Reading a minibinder's interface with type III pantothenate kinase

The target, a bacterial type III pantothenate kinase: MWSASRGSISAPARWWTGPDEVGADRLVNTVAAAATYKTPLIVIDFGTATTFDVVDRDGNYRGGVIAPGLNLSLEALQMAASKLPRVEIQQPGHVIGTNTVECMQSGVFWGYVGLIEGLVNRIRAEYGEPMTVVATGGLGVLFAKATHVIEHTDGELTLRGLLLIHKRNTAQ

The starting binder, 81 residues long: MSEEKEEELRKKLREAQKEYNEEQERLFRNYIETARRISENGDEDDIGEELMRAYEKFSRDQEKSFRKFVKKVFEVLEKFQ

Here is the predicted structure of the unmutated complex.
């Protein structure tokens, strides 16, 4: 049966109150990342939520951060703010917008760049040493162009992780 | 495994990935449409609960979709052993 155990936490169980709290997709990505990139590392997955997952020097999963995904955040803004126009996620020409569409695009895009940089910098500071930063998911390339904290983009992490797990499960 | 069979394996895995990505996008759009209808037509007192229930269903559907994707990937891998 399928297993995503490479990145499992070796710390006492009371750090995690349930064995299934970390999503299987997040663990699969950390397995692939640890096998491909230098540890310690952060995996950023731009999905419905944006997740930041930490793999330590020894290849063990240490925890992470969950933030609202960018598309979900944009939809929430449009619904909550009384008929704001729909906007596409793209880098605006100027930070200071001169109409509602420009203001929304700037806040969503540059606000999210700030979110990424802030969380990566805080994780690195807490961990206390240099960490490799790998992004996956649909928006990874877009934001990798906007910030240098994303060192690698890798759209095939999940597939590569599943290959590794399958190989380990069938080896004897 | 021959180079030719390895290339076909990669092609089938990427097809499975593409199908999964498309399903995830469809689930997200369905959720947003549901949330939008609740926000526009819902009872003021019940909107929060209705939105939470819609999100919970979406979350469960995403998990089912991921498990289906994993199963498909493993089935493809077993065929090429």
């Amino acid at each position: 049966m399928w297993s995503a155990s490479r990145g499992s936490i070796s710390a006492p169980a009371r750090w995690w109150t349930g064995p299934d709290e970390v999503g299987a997709d997040r663990l699969v990505n950390t397995v692939a990342a640890a096998a491909t990139y230098k540890t310690p590392l952060i995996v950023i997955d731009f999905g419905t939520a944006t997740t930041f997952d930490v793999v330590d020097r020894d290849g063990n999963y240490r925890g992470g951060v969950i933030a609202p995904g960018l598309n979900l955040s944009l939809e929430a803004l449009q619904m909550a703010a009384s008929k704001l126009p729909r906007v596409e996620i793209q880098q605006p020409g100027h930070v200071i917008g001169t109409n509602t569409v420009e203001c929304m695009q700037s806040g969503v895009f540059w606000g999210y760049v700030g979110l990424i940089e802030g969380l990566v910098n805080r994780i690195r500071a807490e961990y206390g040493e240099p960490m490799t930063v790998v992004a996956t998911g649909g928006l990874g390339v877009l934001f990798a162009k906007a910030t240098h904290v994303i060192e690698h983009t890798d759209g095939e992490l999940t597939l590569r992780g599943l290959l590794l797990i399958h190989k380990r499960n069938t080896a004897q | 495994m021959s180079e030719e069979k390895e290339e076909e394996l990669r092609k089938k895995l990427r097809e499975a990935q593409k199908e999964y990505n498309e399903e995830q996008e469809r689930l997200f759009r369905n959720y947003i449409e549901t949330a939008r209808r609740i926000s526009e037509n819902g009872d003021e007192d019940d909107i929060g609960e209705e939105l939470m229930r819609a999100y919970e269903k979406f979350s469960r559907d995403q998990e089912k979709s991921f498990r289906k994707f994993v199963k498909k990937v493993f089935e493809v891998l077993e065929k090429f052993q």

The site is largely helical. At one end the target offers a nonpolar patch of L159, L162 and L163, flanked by E156 and H166. Its A24, D25 and T48 lead across to N71, L72, E75 and M79, with R86 nearby. The binder lays two helices over this surface.

Every structure and binding outcome here is a computed prediction, not a measurement. Each step makes three swaps in the best design so far and is judged against it, so explanations are inferences and rarely single out one swap.

Q: Is F69V/V70D/L77V predicted to strengthen or weaken binding?

A: To weaken it greatly, so we keep the starting design. On the binder's second helix, F69, V70 and L77 together cover the target's L159, L162, L163 and H166. The variant has no reliable pose, so its contacts are unknown. Shrinking two nonpolar side chains and putting a charge beside a leucine probably undermines that cover.

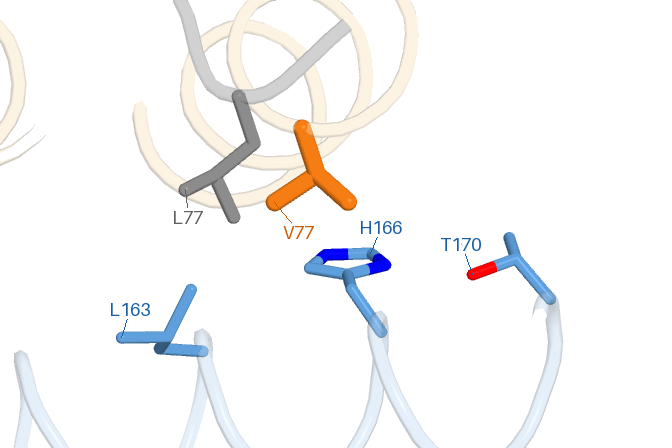
The L77V swap near target L163, H166 and T170, with the old side chain gray, the new one orange and target residues blue. These views use one predicted model apiece and draw its polar contacts as dashes; the text follows the consensus of the predictions, so the two can differ.

Q: With L13F/A35V/Q81S, is binding tightened or loosened?

A: Much loosened, the prediction says. On the first helix, F13 adds target L163 to its contact with L159, and V35 presses more fully on target M79. At the tip, S81 loses a faint contact. Meanwhile, the binder's R14 loses its salt bridge to target E156, and its Q17 and F69 leave target L159. Added bulk may win local contact while unseating neighbors.

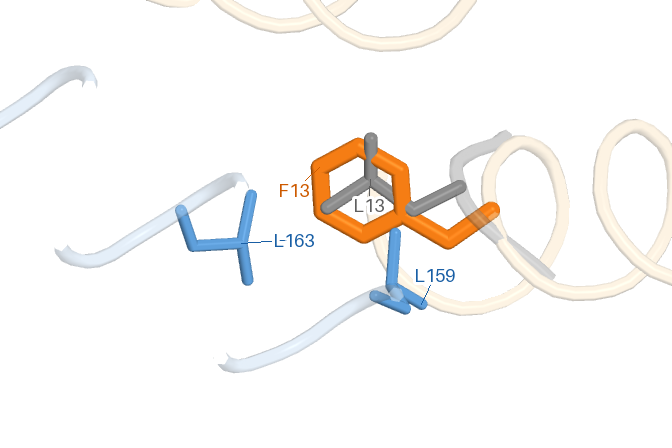
The L13F swap beside target L159 and L163.

Q: Is S39K/M52A/F58L a poorer binder than the best design so far?

A: No, it is predicted to be better, and all three swaps carry forward. S39, on the first helix, has no lasting contact, whereas the longer K39 hydrogen-bonds to the backbone of target M79. Position 52 stays out of contact, and L58 only grazes the target's T48, where F58 rested. The new hydrogen bond is a plausible source of the gain, though it is not tested alone.

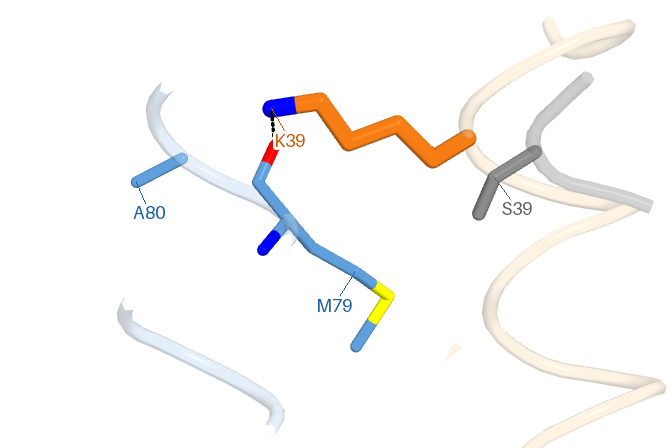
The S39K swap near target M79 and A80.

Q: Does F28L/F66H/L77T improve binding?

A: No, predicted binding declines sharply. L28 keeps the target's N71 and L72 but loses T48. F66, on the second helix, spans target A24, D25, V28 and T158, while H66 holds only D25. T77 retains its partners but brings a hydroxyl to a leucine surface. Extra contacts from the binder's Y31 and K39 apparently cannot replace the two phenylalanines.

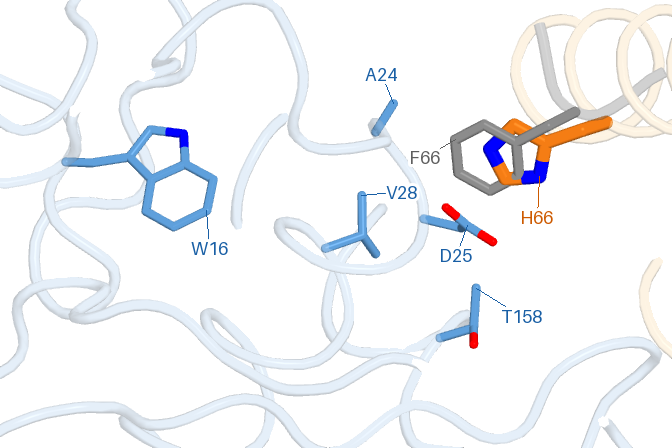
The F66H swap among target W16, A24, D25, V28 and T158.

Q: Before we order F28L/Y31F/A35I, does it hurt binding?

A: Yes, binding is expected to suffer. This time L28 keeps the target's T48 and N71 but loses L72, which F31 now meets more fully than Y31 did. I35 lies against target E75, where A35 brushed M79. Despite gains elsewhere, leucine again seems too small to cover all three of F28's partners.

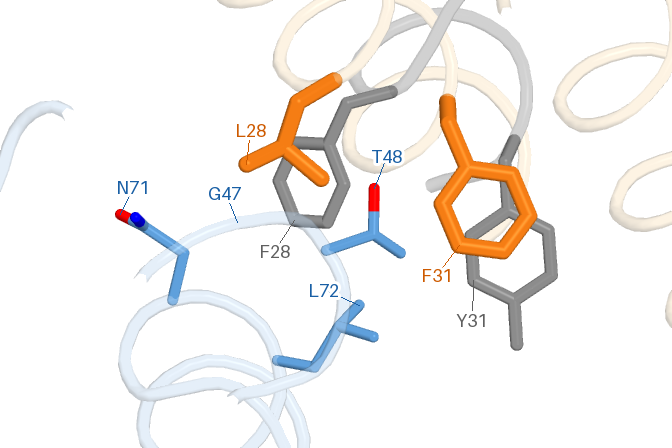
The F28L and Y31F swaps near target G47, T48, N71 and L72.

Q: Should Q62L/R67Y/E78L strengthen or weaken binding?

A: It is predicted to weaken it greatly. On the second helix, Q62 hydrogen-bonds to target T48 and E78 to target H166, and leucine can make neither bond. Y67 finds a new contact with target A24, but the binder's F66 loses target T158. These polar partners seem to need more than a nonpolar neighbor.

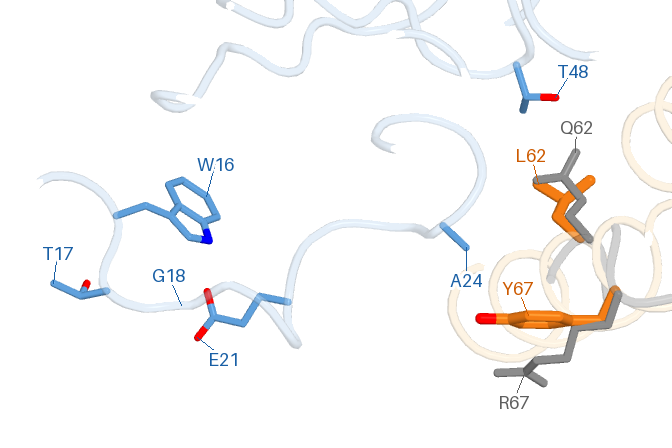
The Q62L and R67Y swaps with target W16, T17, G18, E21, A24 and T48.

Q: Does F66Y/V73T/F74Y tighten or loosen binding?

A: It loosens it considerably, by the look of the model. Each swap puts a hydroxyl on the second helix's nonpolar face. Y66 loses the target's V28 and T158, Y74 loses its W16, and T73 stays against its L162. Burying a hydroxyl without a partner costs energy, which may explain why such similar shapes fare so poorly.

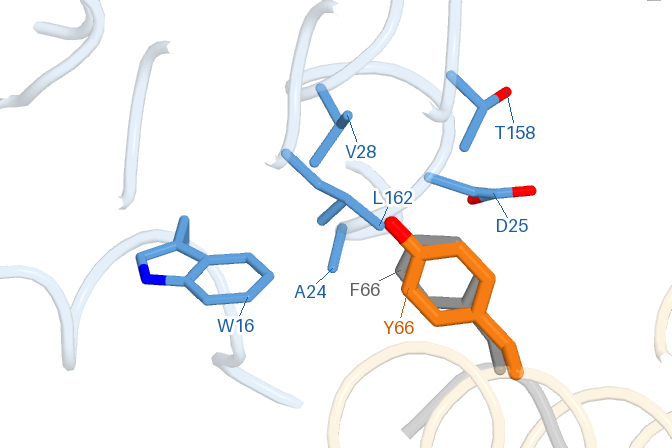
The F66Y swap among target W16, A24, D25, V28, T158 and L162.

Q: Does F69M/V70R/F74Y make a poorer binder?

A: Yes, a poorer one in the prediction. All three new side chains still touch the target's L162, but M69 loses its L159, and R70 and Y74 both lose its W16. The patch is less fully covered, and arginine brings a charge to a surface that probably prefers hydrocarbon.

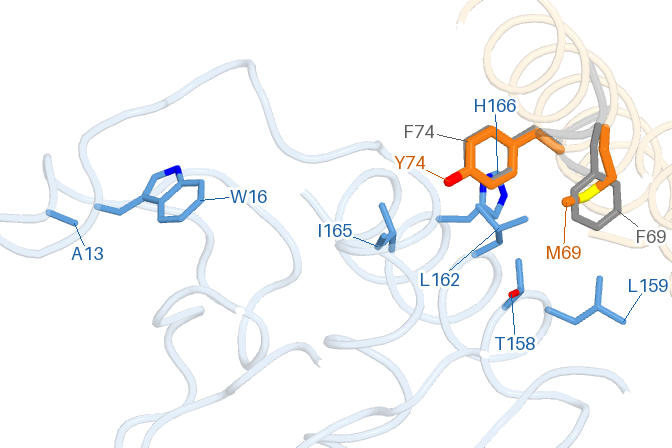
The F74Y and F69M swaps with target A13, W16, T158, L159, L162, I165 and H166.

Q: Has binding improved with K12Q/G42A/R60K?

A: No, predicted binding is on a par, and the swaps are not kept. These positions lie in the first helix, the connecting loop and the second helix, respectively. None has a stable target contact before or after, which fits the outcome.

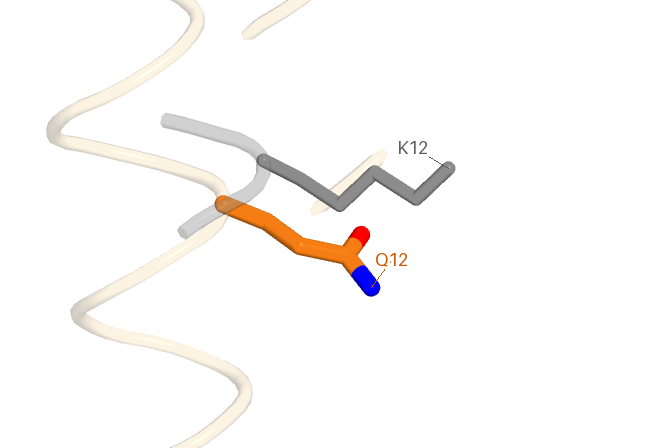
The K12Q swap, with no target residue close enough to draw.

Q: If we make L13Y/V70T/E78M, does binding suffer?

A: Yes, and heavily, according to the prediction. Beforehand, L13 touches the target's L163, V70 its W16 and L162, and E78 hydrogen-bonds to its H166. No dependable pose emerges afterward. Plausibly, two hydroxyls sit badly on the nonpolar patch, while methionine makes a poor partner for the histidine.

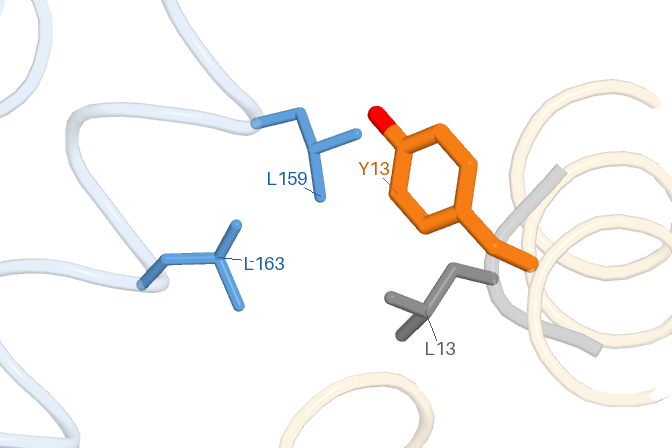
The L13Y swap beside target L159 and L163.

Q: Is E7K/R67A/E78D expected to strengthen or weaken binding?

A: To strengthen it, in the model, so these swaps join S39K/M52A/F58L in the best design so far. D78 preserves the hydrogen bond to target H166 with a shorter, less flexible side chain. Positions 7 and 67 have no lasting contact either way. The partners are unchanged, so the contacts do not explain the gain.

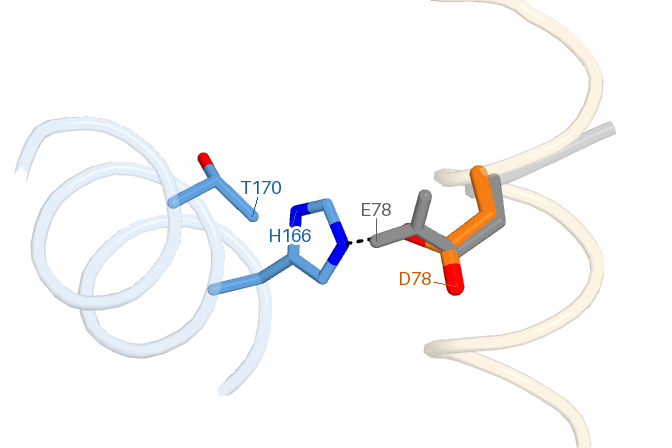
The E78D swap near target H166 and T170.

Q: With E19D/Q62E/L77M, is binding tighter or looser?

A: Seemingly neither in the prediction, so the swaps are left behind. Position 19 stays out of contact, E62 keeps the hydrogen bond to target T48, and M77 still lies on target L163 and H166. Elsewhere, the binder's L13 gains target L163 while its A35 loses target M79. Both interface swaps preserve the old residue's job, which probably makes them tolerable.

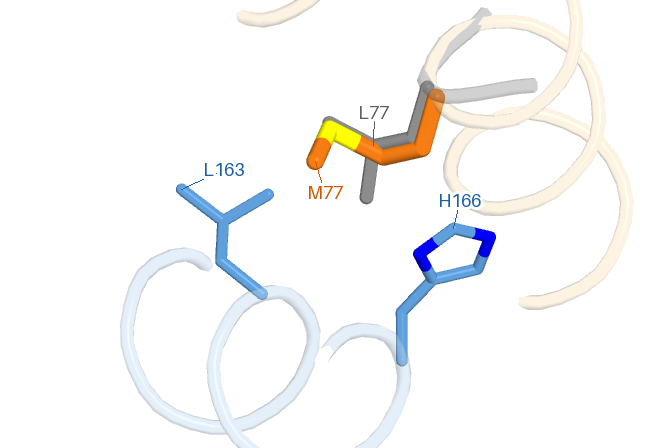
The L77M swap beside target L163 and H166.

Q: Is Y31R/R36K/F69A a poorer binder than the best design so far?

A: Yes, it is predicted to be far poorer. On the first helix, R36 forms a salt bridge with target E75 and rests on target M79. K36 does neither, although R31 now pairs with E75. A69 no longer reaches target L162, and several other contacts rearrange. Moving the salt bridge seems not to make up for the lost packing.

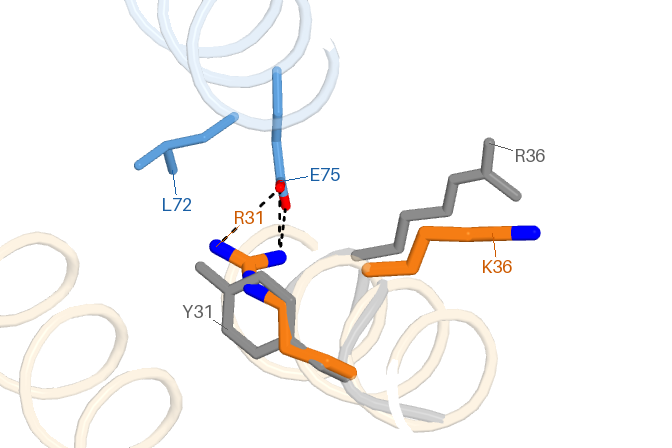
The R36K and Y31R swaps near target L72 and E75, with the old binder laid onto the new pose.

Q: Does R14Q/R36T/V73Y improve binding?

A: No, modelled binding falls steeply. Neutral Q14 and T36 give up the salt bridges to the target's E156 and E75. Y73 keeps the target's L159 and L162 and adds a hydrogen bond to the L159 backbone, but the binder's L13 loses that leucine. One new bond appears poor payment for two charge pairs on the first helix.

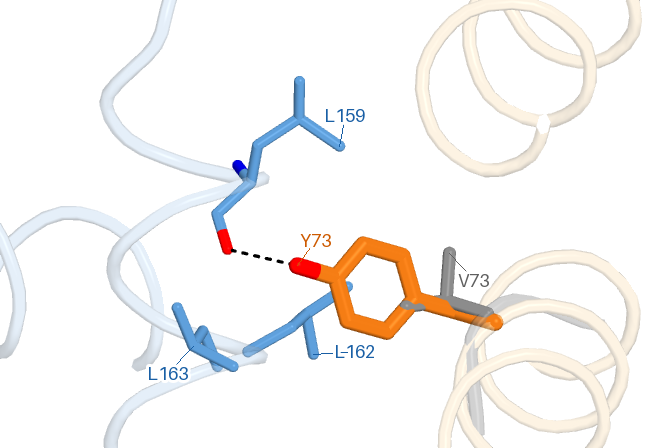
The V73Y swap near target L159, L162 and L163.

Q: Suppose we order F28K/L58F/Q81Y: does that hurt binding?

A: Yes, the prediction is that it does. K28 only skims the target's T48 and N71 and loses its L72. Restoring F58 recovers contact with T48, while Y81 loses a faint touch on target H166. A slender, charged lysine is probably a poor substitute for the broad ring at 28.

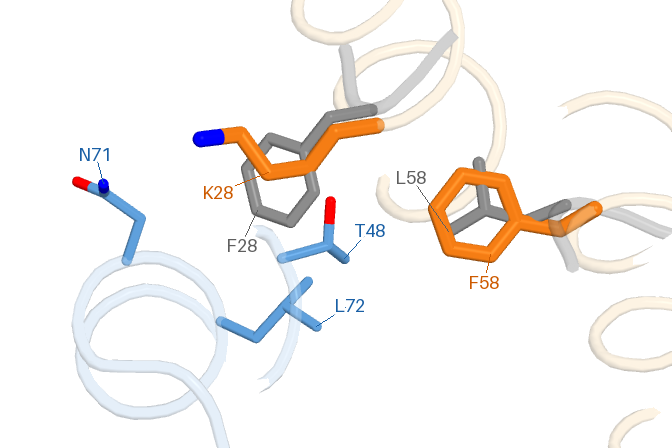
The F28K and L58F swaps near target T48, N71 and L72.

Q: Is R14A/R36E/F74T predicted to strengthen or weaken binding?

A: Predicted to weaken it. R36 sits near the target's like-charged R86, and E36 turns that into a salt bridge, but gives up the target's E75 and M79. A14 loses target E156, while T74 leaves target L162 and scarcely reaches H166. Relieving one possible repulsion does not seem to repay these losses.

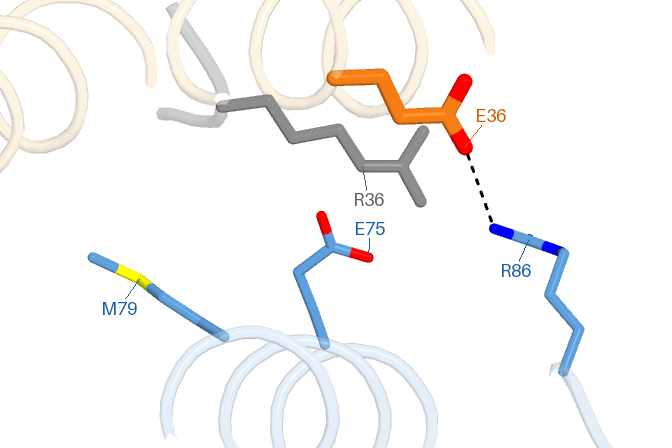
The R36E swap among target E75, M79 and R86.

The best design overall carries E7K/S39K/M52A/F58L/R67A/E78D. It is predicted to bind better than the start, with a confidently modelled interface.

Its sequence: MSEEKEKELRKKLREAQKEYNEEQERLFRNYIETARRIKENGDEDDIGEELARAYEKLSRDQEKSFAKFVKKVFEVLDKFQ

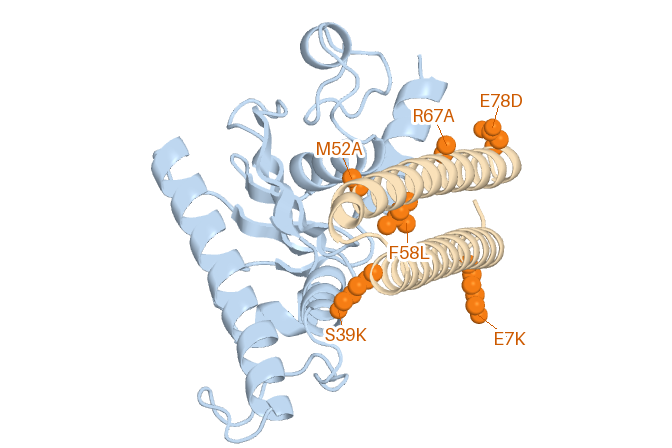
The whole final complex, with the target pale blue, the binder pale orange and side chains that differ from the start as orange spheres.

So what does this target want? Remembering that swaps came in groups, the predictions favor a nonpolar face over its L159, L162 and L163, supplied by the binder's L13, F69, V70, V73, F74 and L77, with methionine tolerated at 77. They also favor phenylalanine at binder position 28, across target T48, N71 and L72, and at 66, across target A24, D25, V28 and T158.

Around that core, they favor arginines at binder positions 14 and 36 for target E156 and E75, and lysine at 39 for the backbone of target M79. Glutamine or glutamate at 62 suits target T48, and an acid at 78, aspartate in the best design, suits target H166.

They disfavor hydroxyls or charges on the nonpolar face, smaller replacements for the core phenylalanines, extra bulk at binder positions 13 and 35, and nonpolar side chains at 62 and 78. Above all, they warn against buying a new contact at the cost of established ones.